Client: The target is 8-oxo-dGTP diphosphatase, an enzyme that breaks down an oxidized nucleotide. What site does my minibinder cover?

Target sequence: MTDRIVVVGAALYDDGRLLAARRSAPEELAGRWELPGGKVEPGERGEDALVRELREELGVEAEPLARVPGEFDLGRGYVMRVWRARLLAGEPKPLEDHDELRWLGPGDLWTVDWLPGDIPAIHALTES

Starting binder: NGEEEEEEEEEERIRRRIVDKVAERALEGFLQGSDPESQERKYEKALDKSFDEYRGFFVTEEAQRALERRLFELAESNPAFYDLLERLQ

Predicted starting complex, target first:
């Protein structure tokens, strides 16, 4: 297995608050929270994948900003790369595999039940 | 305390359900192959699909080991499947 499968995750900010998305599927993950995002497609740049996924999942336009340093291992050759992003247009709505969205301030980041794969990324965003 | 124990038991139950489903789908894929090469391809395809679906879950060493244990349990009655799992280690 020589290739990595890259997943982009969006640290989408508006007014200093981070958008978290609650999974509705699969059944076993329903109620757990994640950063919105998805796989980078063949020939696609990570930033472009981020913008595309945010349109598809949330119906918004967003601008990728700085990438969070490093990669976050998801197992079986999957890695997540996280981009800080700014909301440009639209109000986020849960259009696909999510059933709730929540804007989390700095003091609220751990008030939701993050998927295990997202936890290291959330720590990195708080940059301790 | 009882709330912490109940949450841990529920988390373990959810983990077992995911692991069982993923392992069973992998075996099912393997069994649909008509020769060793197609069996391996269908096994890998089933795992890829499951990892896509459950992304973010199999990051912990605990979850990965649980999947490995379950796969080998299913292989106890299938020597060809056992051989595949051992070769892919």

Consultant: The site includes the target's acidic Glu27 and Glu28, basic Lys39 and Arg76, and nonpolar surfaces at Val7, Leu29, Leu74, Tyr78 and Pro116. The binder meets it with its first two helices and the loop after them. All structures and outcomes here are computed, so they are plausible estimates rather than measurements. Each round starts from the best design so far, the parent, and replacements carry forward only when they improve on it.

Client: What happens in round 1, with the binder replacements Phe51Glu, Glu53Ile and Arg55Tyr?

Consultant: The modelled interface deteriorates. In the parent's second helix, Phe51 rests against target Arg76 and Tyr78, and Glu53 meets target Arg23 and Pro26. Loop residue Arg55 reaches target Val7 and Leu74. The variant cannot be placed reliably, so its contacts are unknown.

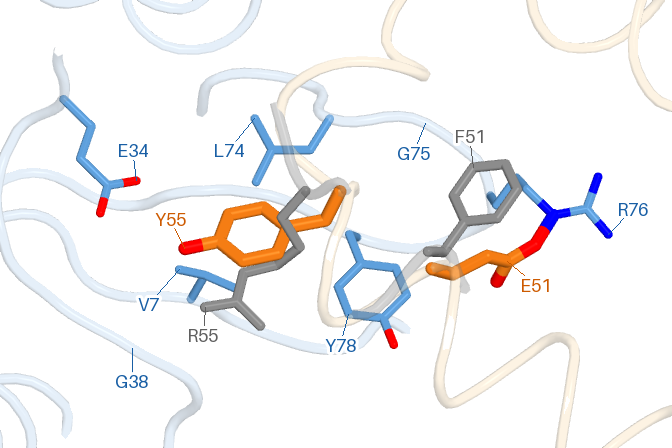
Arg55Tyr and Phe51Glu near target Val7, Leu74, Arg76 and Tyr78, with old side chains gray, new ones orange and target residues blue. Each close-up shows one of several predicted models, with close polar atoms joined by dashes; some don't hold up in repeat predictions, and the text doesn't count them.

Client: And round 2, Glu44Lys with Phe58Leu?

Consultant: The predicted interface deteriorates, leaving no dependable pose. Binder Glu44 forms a salt bridge with target Arg76, while loop residue Phe58 only grazes target Leu74 and Gly75. Lysine may repel that arginine, though its effect is not isolated.

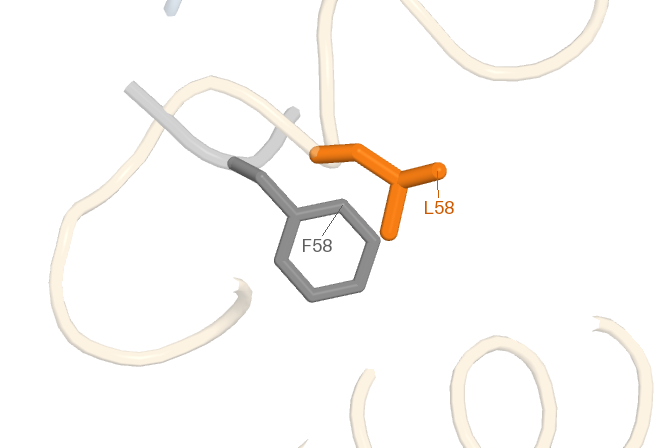
Phe58Leu, with no target residue close enough to be drawn.

Client: What does Val59Met do in round 3?

Consultant: The modelled interface holds about level, so valine stays. In the loop, Val59 touches target Leu74, Pro116 and Gly117. Methionine keeps Leu74 and Pro116 and adds a backbone hydrogen bond with Leu74. Binder Arg55 gains a salt bridge to target Asp118 but leaves Val7, while binder Leu47 and Gly56 lose target Arg76 and Gly117, respectively. Gains and losses appear to cancel.

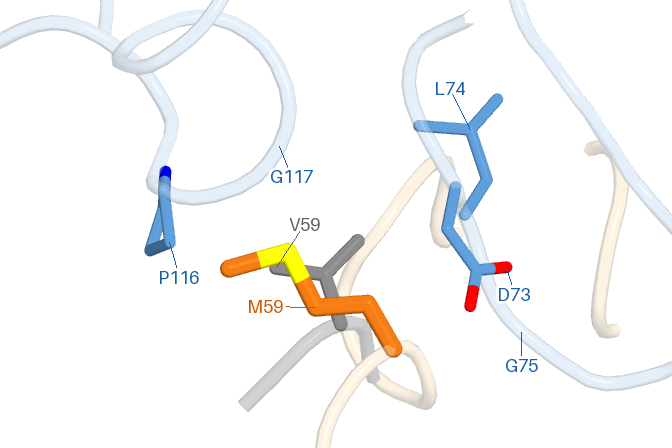
Val59Met beside target Leu74, Pro116 and Gly117.

Client: Round 4 is Arg55Trp alone. How does it fare?

Consultant: With tryptophan, the modelled interface deteriorates. Arginine lies against target Val7 and Leu74, whereas the variant's placement is uncertain. A broad, rigid ring may not fit where a flexible chain does.

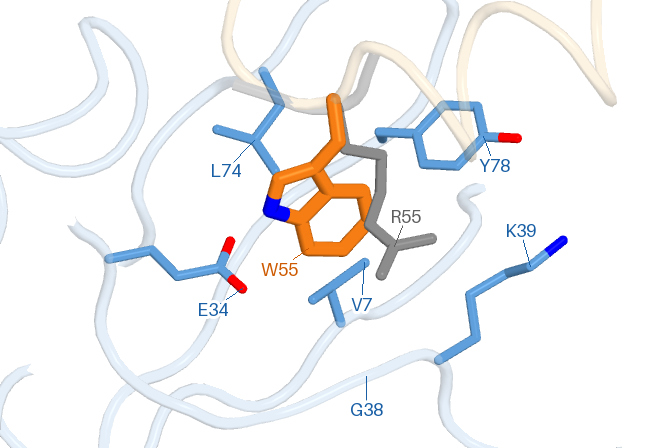
Arg55Trp among target Val7, Lys39, Leu74 and Tyr78.

Client: What about Arg17Glu, Lys21Tyr and Phe51Gln in round 5?

Consultant: The modelled interface deteriorates sharply, and no trustworthy pose emerges. In the first helix, Arg17 and Lys21 pair with target Glu27 and Glu28. Removing those positive charges and adding a negative one probably suits this acidic patch poorly, but the Phe51 ring disappears too.

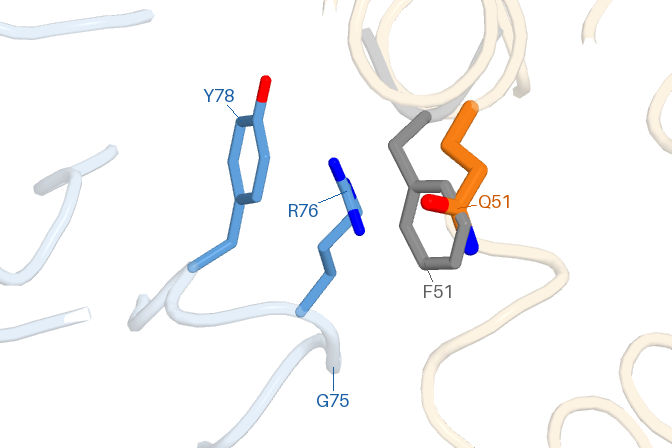
Phe51Gln laid onto the parent's pose, near target Gly75, Arg76 and Tyr78.

Client: And Glu44Gln, Leu47Gln and Tyr54Ser in round 6?

Consultant: Together they make the predicted interface deteriorate. Binder Glu44 and Leu47 hold target Arg76, while Tyr54 covers target Pro26, Glu28 and Leu29 and hydrogen-bonds to Glu28. The new arrangement is unresolved, but lost charge and lost nonpolar surface could both matter.

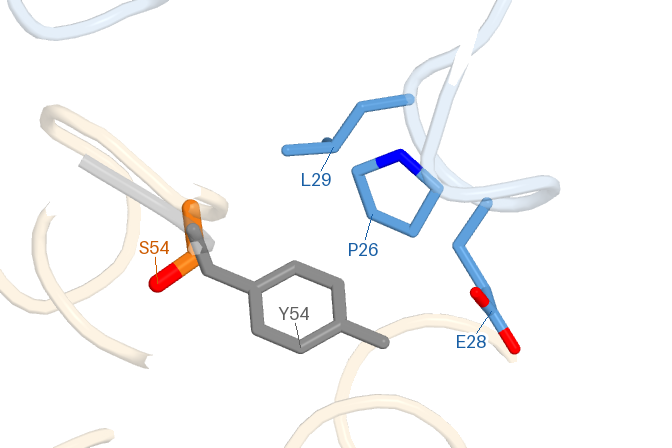
Tyr54Ser beside target Pro26, Glu28 and Leu29.

Client: Round 7 combines Glu11Asn, Glu44Phe and Glu53Asp. What follows?

Consultant: The modelled interface deteriorates, with no clear docking position. Binder Glu11 has no lasting target contact, so likelier causes are losing the Glu44 bridge to target Arg76 or shortening Glu53 beside target Pro26.

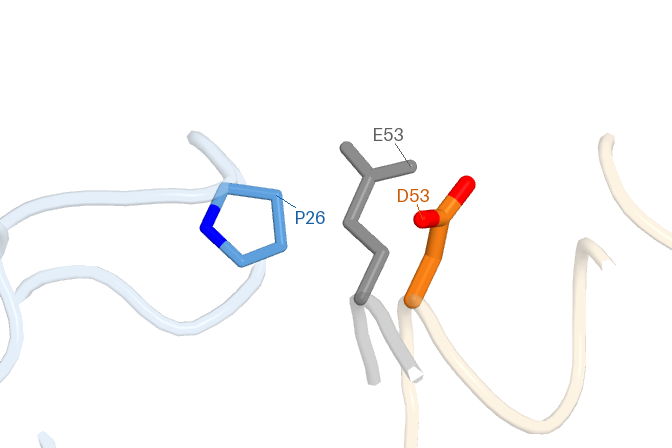
Glu53Asp next to target Pro26.

Client: What if Glu53Asp comes with Phe51Val, in round 8?

Consultant: Again the modelled interface deteriorates. Both side chains shrink, perhaps falling short of target Pro26 from position 53 and of target Arg76 and Tyr78 from position 51. The pose is too uncertain to confirm that.

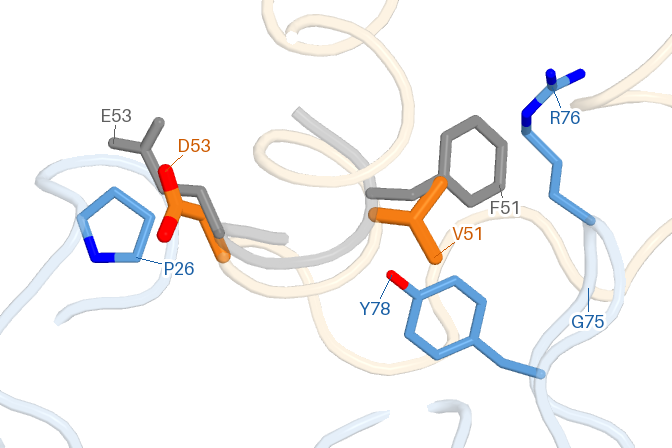
Phe51Val and Glu53Asp with target Pro26, Arg76 and Tyr78.

Client: How does Tyr54Thr do in round 9?

Consultant: This replacement alone makes the predicted interface deteriorate, and the binder has no settled placement. Threonine retains a hydroxyl but presumably cannot span target Pro26 and Leu29 while reaching Glu28, as tyrosine does.

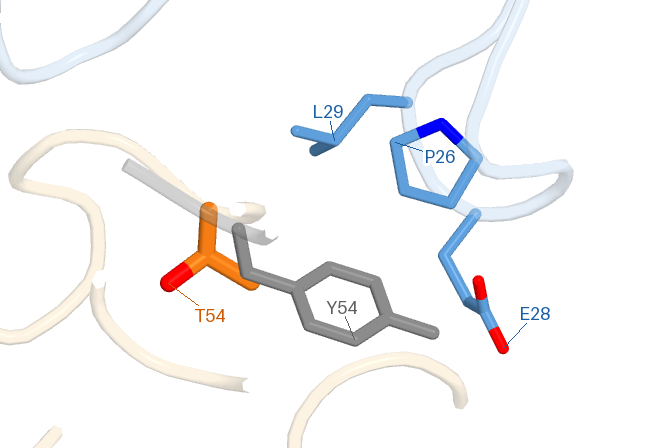
Tyr54Thr near target Pro26, Glu28 and Leu29.

Client: And round 10, with Leu47Trp, Asp48Phe and Val59Lys?

Consultant: The modelled interface deteriorates, and the new contacts cannot be assigned. Binder Leu47 leans on target Arg76, and Asp48 forms a salt bridge with it. Rings might crowd that arginine and cannot supply the bridge, while lysine brings charge to a position facing nonpolar target Leu74 and Pro116.

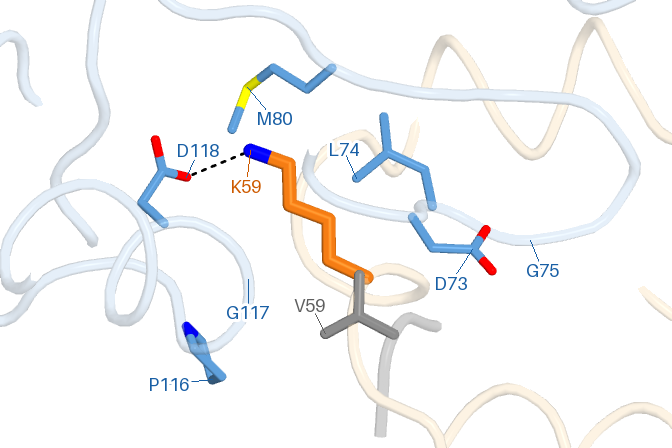
Val59Lys near target Leu74, Pro116, Gly117 and Asp118.

Client: What comes of Glu53Tyr and Phe57Trp in round 11?

Consultant: The interface deteriorates in the prediction. Binder Glu53 touches target Pro26 and has a backbone hydrogen bond to Arg23, while loop residue Phe57 just brushes target Leu29. Extra bulk may be the trouble, but there is no reliable pose to judge from.

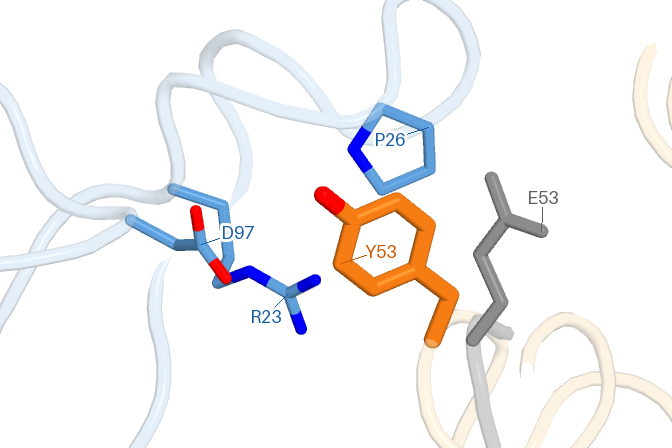
Glu53Tyr beside target Arg23, Pro26 and Asp97.

Client: Round 12 pairs Glu53Lys with Gly56Asp. What is the result?

Consultant: The modelled interface deteriorates, leaving the binder's position in doubt. Its Gly56 bonds backbone to backbone with target Gly117, a close approach that a side chain could obstruct. The charge reversal at 53, near target Arg23, may also contribute.

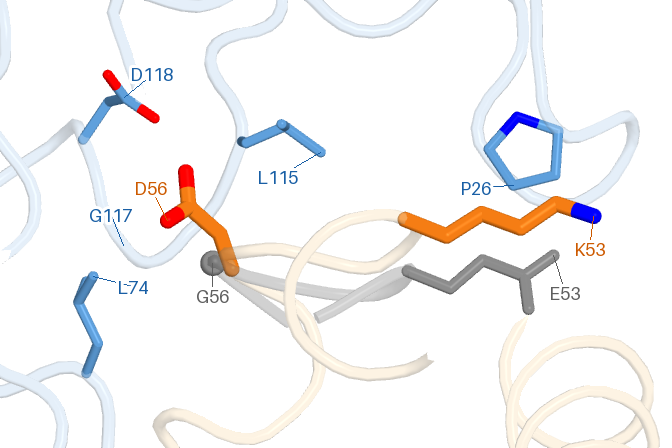
Glu53Lys and Gly56Asp with target Pro26, Leu115, Gly117 and Asp118.

Client: What about Arg41Glu and Val59Ala in round 13?

Consultant: The modelled interface improves greatly, and this becomes the parent. Ala59 keeps target Leu74 but gives up Pro116 and Gly117, while binder Glu44 gains a backbone hydrogen bond to target Arg76. Position 41, in the second helix, has no stable target contact before or after. Alanine may let the binder settle differently, though this round cannot divide the credit.

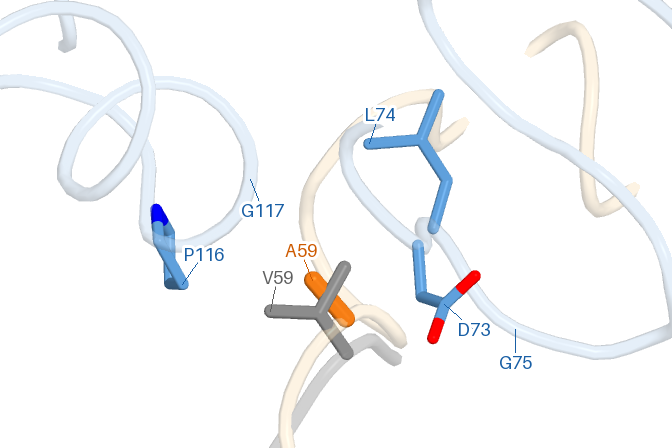
Val59Ala beside target Leu74, Pro116 and Gly117.

Client: And Phe51Gln, Ala59Met and Gln64Arg in round 14?

Consultant: Against the new parent, the modelled interface deteriorates. Gln51 keeps target Tyr78 and hydrogen-bonds to the backbone of Leu74 and Gly75, but lacks the ring's packing against Gly75 and Arg76. Met59 still touches target Leu74, and position 64, in the third helix, stays peripheral. Binder Glu44 loses its bonds to target Arg76, and new contacts from binder Arg55 and Phe58 apparently do not compensate.

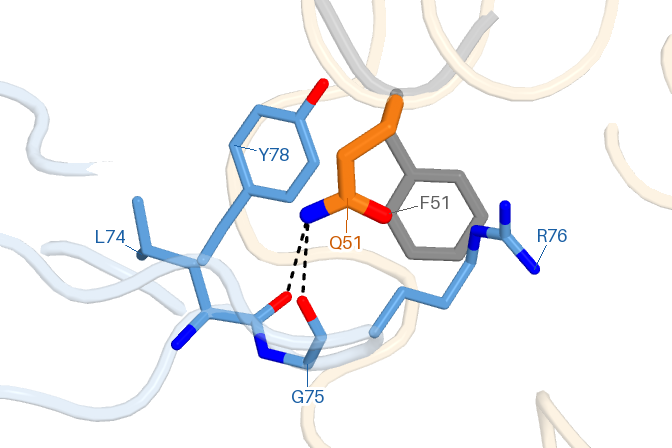
Phe51Gln among target Leu74, Gly75, Arg76 and Tyr78.

Client: How does Arg55Met fare in round 15?

Consultant: The modelled interface improves, so methionine carries forward. In this parent, Arg55 touches target Val7, bridges to Glu34 and bonds to the Gly37 backbone, but sits near the positive Arg23. Methionine instead nestles against target Val7, Lys39, Leu74 and Tyr78. A flexible, neutral chain probably fills this space while avoiding the repulsion.

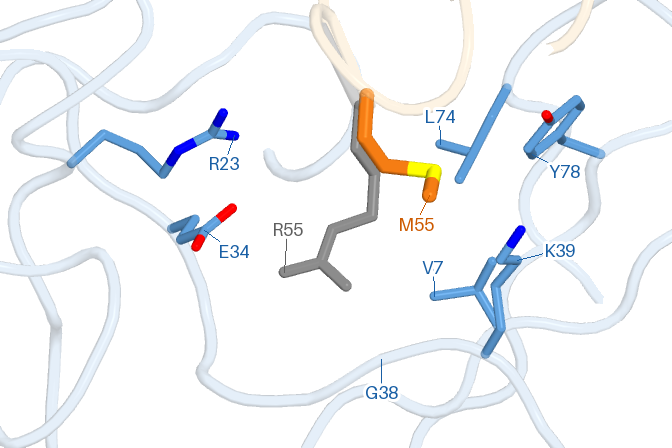
Arg55Met among target Val7, Arg23, Glu34, Lys39, Leu74 and Tyr78.

Client: Round 16 brings Asp48Tyr, Phe51Leu and Tyr54Trp. What happens?

Consultant: The predicted interface deteriorates severely, with no credible pose. Binder Asp48 and Phe51 both engage target Arg76 and Tyr78, and Tyr54 hydrogen-bonds to target Glu28. Disturbing both patches at once may explain the size of the drop.

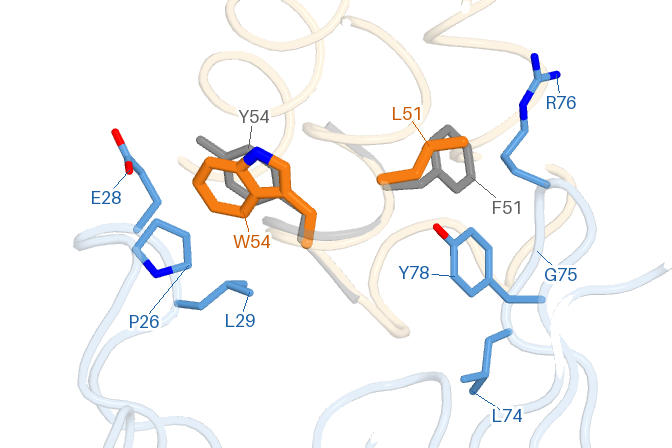
Tyr54Trp and Phe51Leu with target Pro26, Glu28, Leu29, Arg76 and Tyr78.

Client: What about Phe57Tyr, Thr60Asp and Ser77Gly in round 17?

Consultant: With these loop replacements the modelled interface improves, and all are kept. Tyr57 retains target Leu29 and adds Pro116, and Asp60 rests against that proline, which threonine only skims. Binder Ala59 also gains Pro116 and a backbone hydrogen bond with target Leu74. Position 77 has no persistent target contact either way. A closer fit around Pro116 is a plausible cause, but no replacement is isolated.

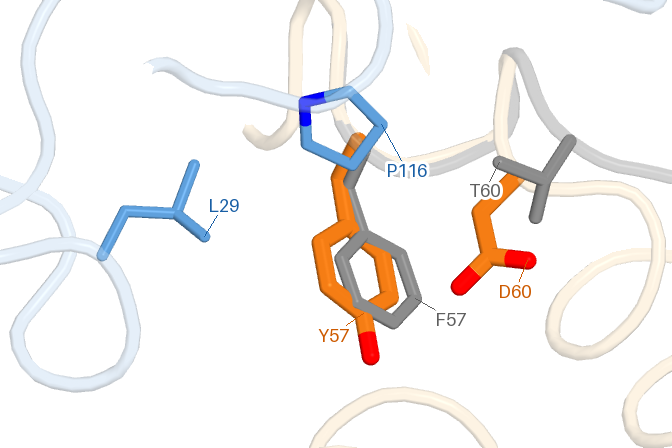
Phe57Tyr and Thr60Asp beside target Leu29 and Pro116.

Client: And Ala59Val in round 18?

Consultant: The modelled interface deteriorates markedly. Valine touches target Leu74, Pro116 and Gly117 but loses the backbone bond to Leu74. Binder Phe51 also loses target Gly75 and Tyr78, and Asp52 its packing against target Lys39, although binder Met55 regains Leu74. Since unbranched methionine allows that backbone bond in round 3, valine's branching near the backbone may matter more than size alone.

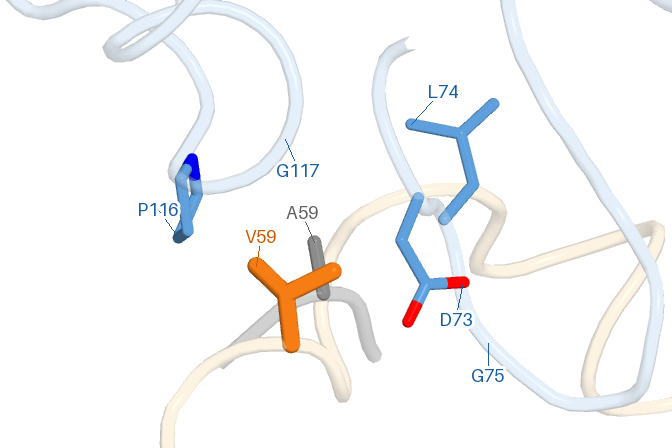
Ala59Val near target Leu74, Gly75, Pro116 and Gly117.

Client: What do Tyr57Val and Leu88Met do in round 19?

Consultant: They make the modelled interface deteriorate steeply. Val57 keeps target Leu29 but not Pro116. Binder Ala59 loses Pro116 too, Asp52 loses its packing against target Tyr78, and Met55 trades target Lys39 for Leu74. Position 88, in the fourth helix, makes no sustained contact in either form, so the missing ring is the likelier cause.

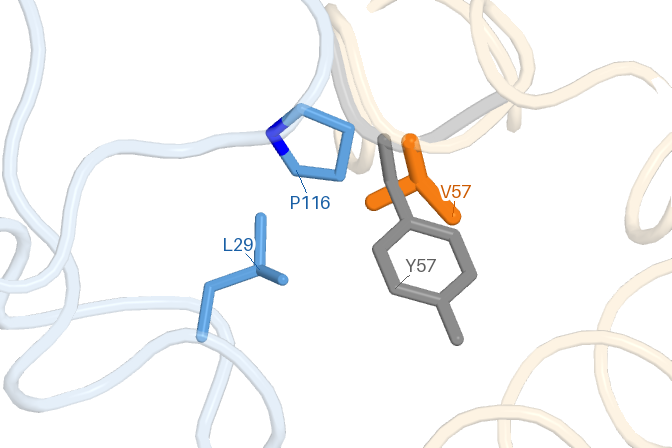
Tyr57Val beside target Leu29 and Pro116.

Client: Which design comes out best overall?

Consultant: The one from round 17, whose predicted interface is confident and greatly improved over the start. It carries Arg41Glu, Arg55Met, Phe57Tyr, Val59Ala, Thr60Asp and Ser77Gly.

Final binder: NGEEEEEEEEEERIRRRIVDKVAERALEGFLQGSDPESQEEKYEKALDKSFDEYMGYFADEEAQRALERRLFELAEGNPAFYDLLERLQ

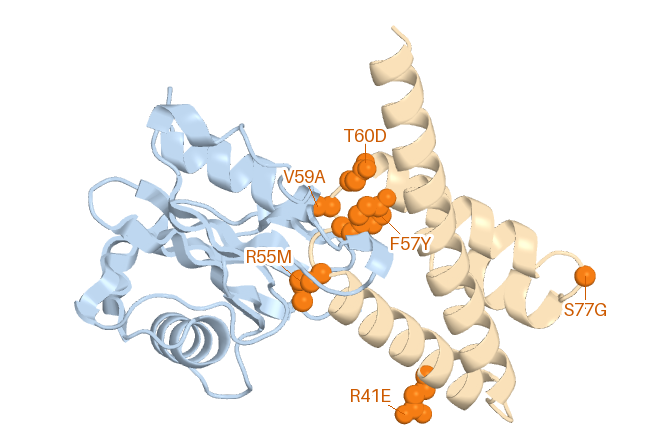
The whole final complex, with the target pale blue, the binder pale orange and side chains that differ from the start as orange spheres.

Client: So what does this target want from a binder?

Consultant: The predictions favor complementary charges along the helices: binder Arg17 and Lys21 facing target Glu27 and Glu28, binder Glu44 and Asp48 around target Arg76, and binder Asp52 at target Lys39. Nonpolar Ile18 and Leu47 on the binder support these pairs. The favored design also keeps aromatic rings, with Phe51 against target Gly75, Arg76 and Tyr78, and Tyr54 across target Pro26, Glu28 and Leu29.

In the binder's loop, the predictions favor flexible, nonpolar Met55, glycine at 56 and small Ala59 beside target Leu74, with Tyr57 and Asp60 against target Pro116. Single replacements argue against threonine at 54, tryptophan at 55 and valine at 59. With less certainty, because the replacements come in groups, the predictions also disfavor breaking the helical salt bridges, replacing Phe51, Glu53 or Gly56, and removing the ring at 57.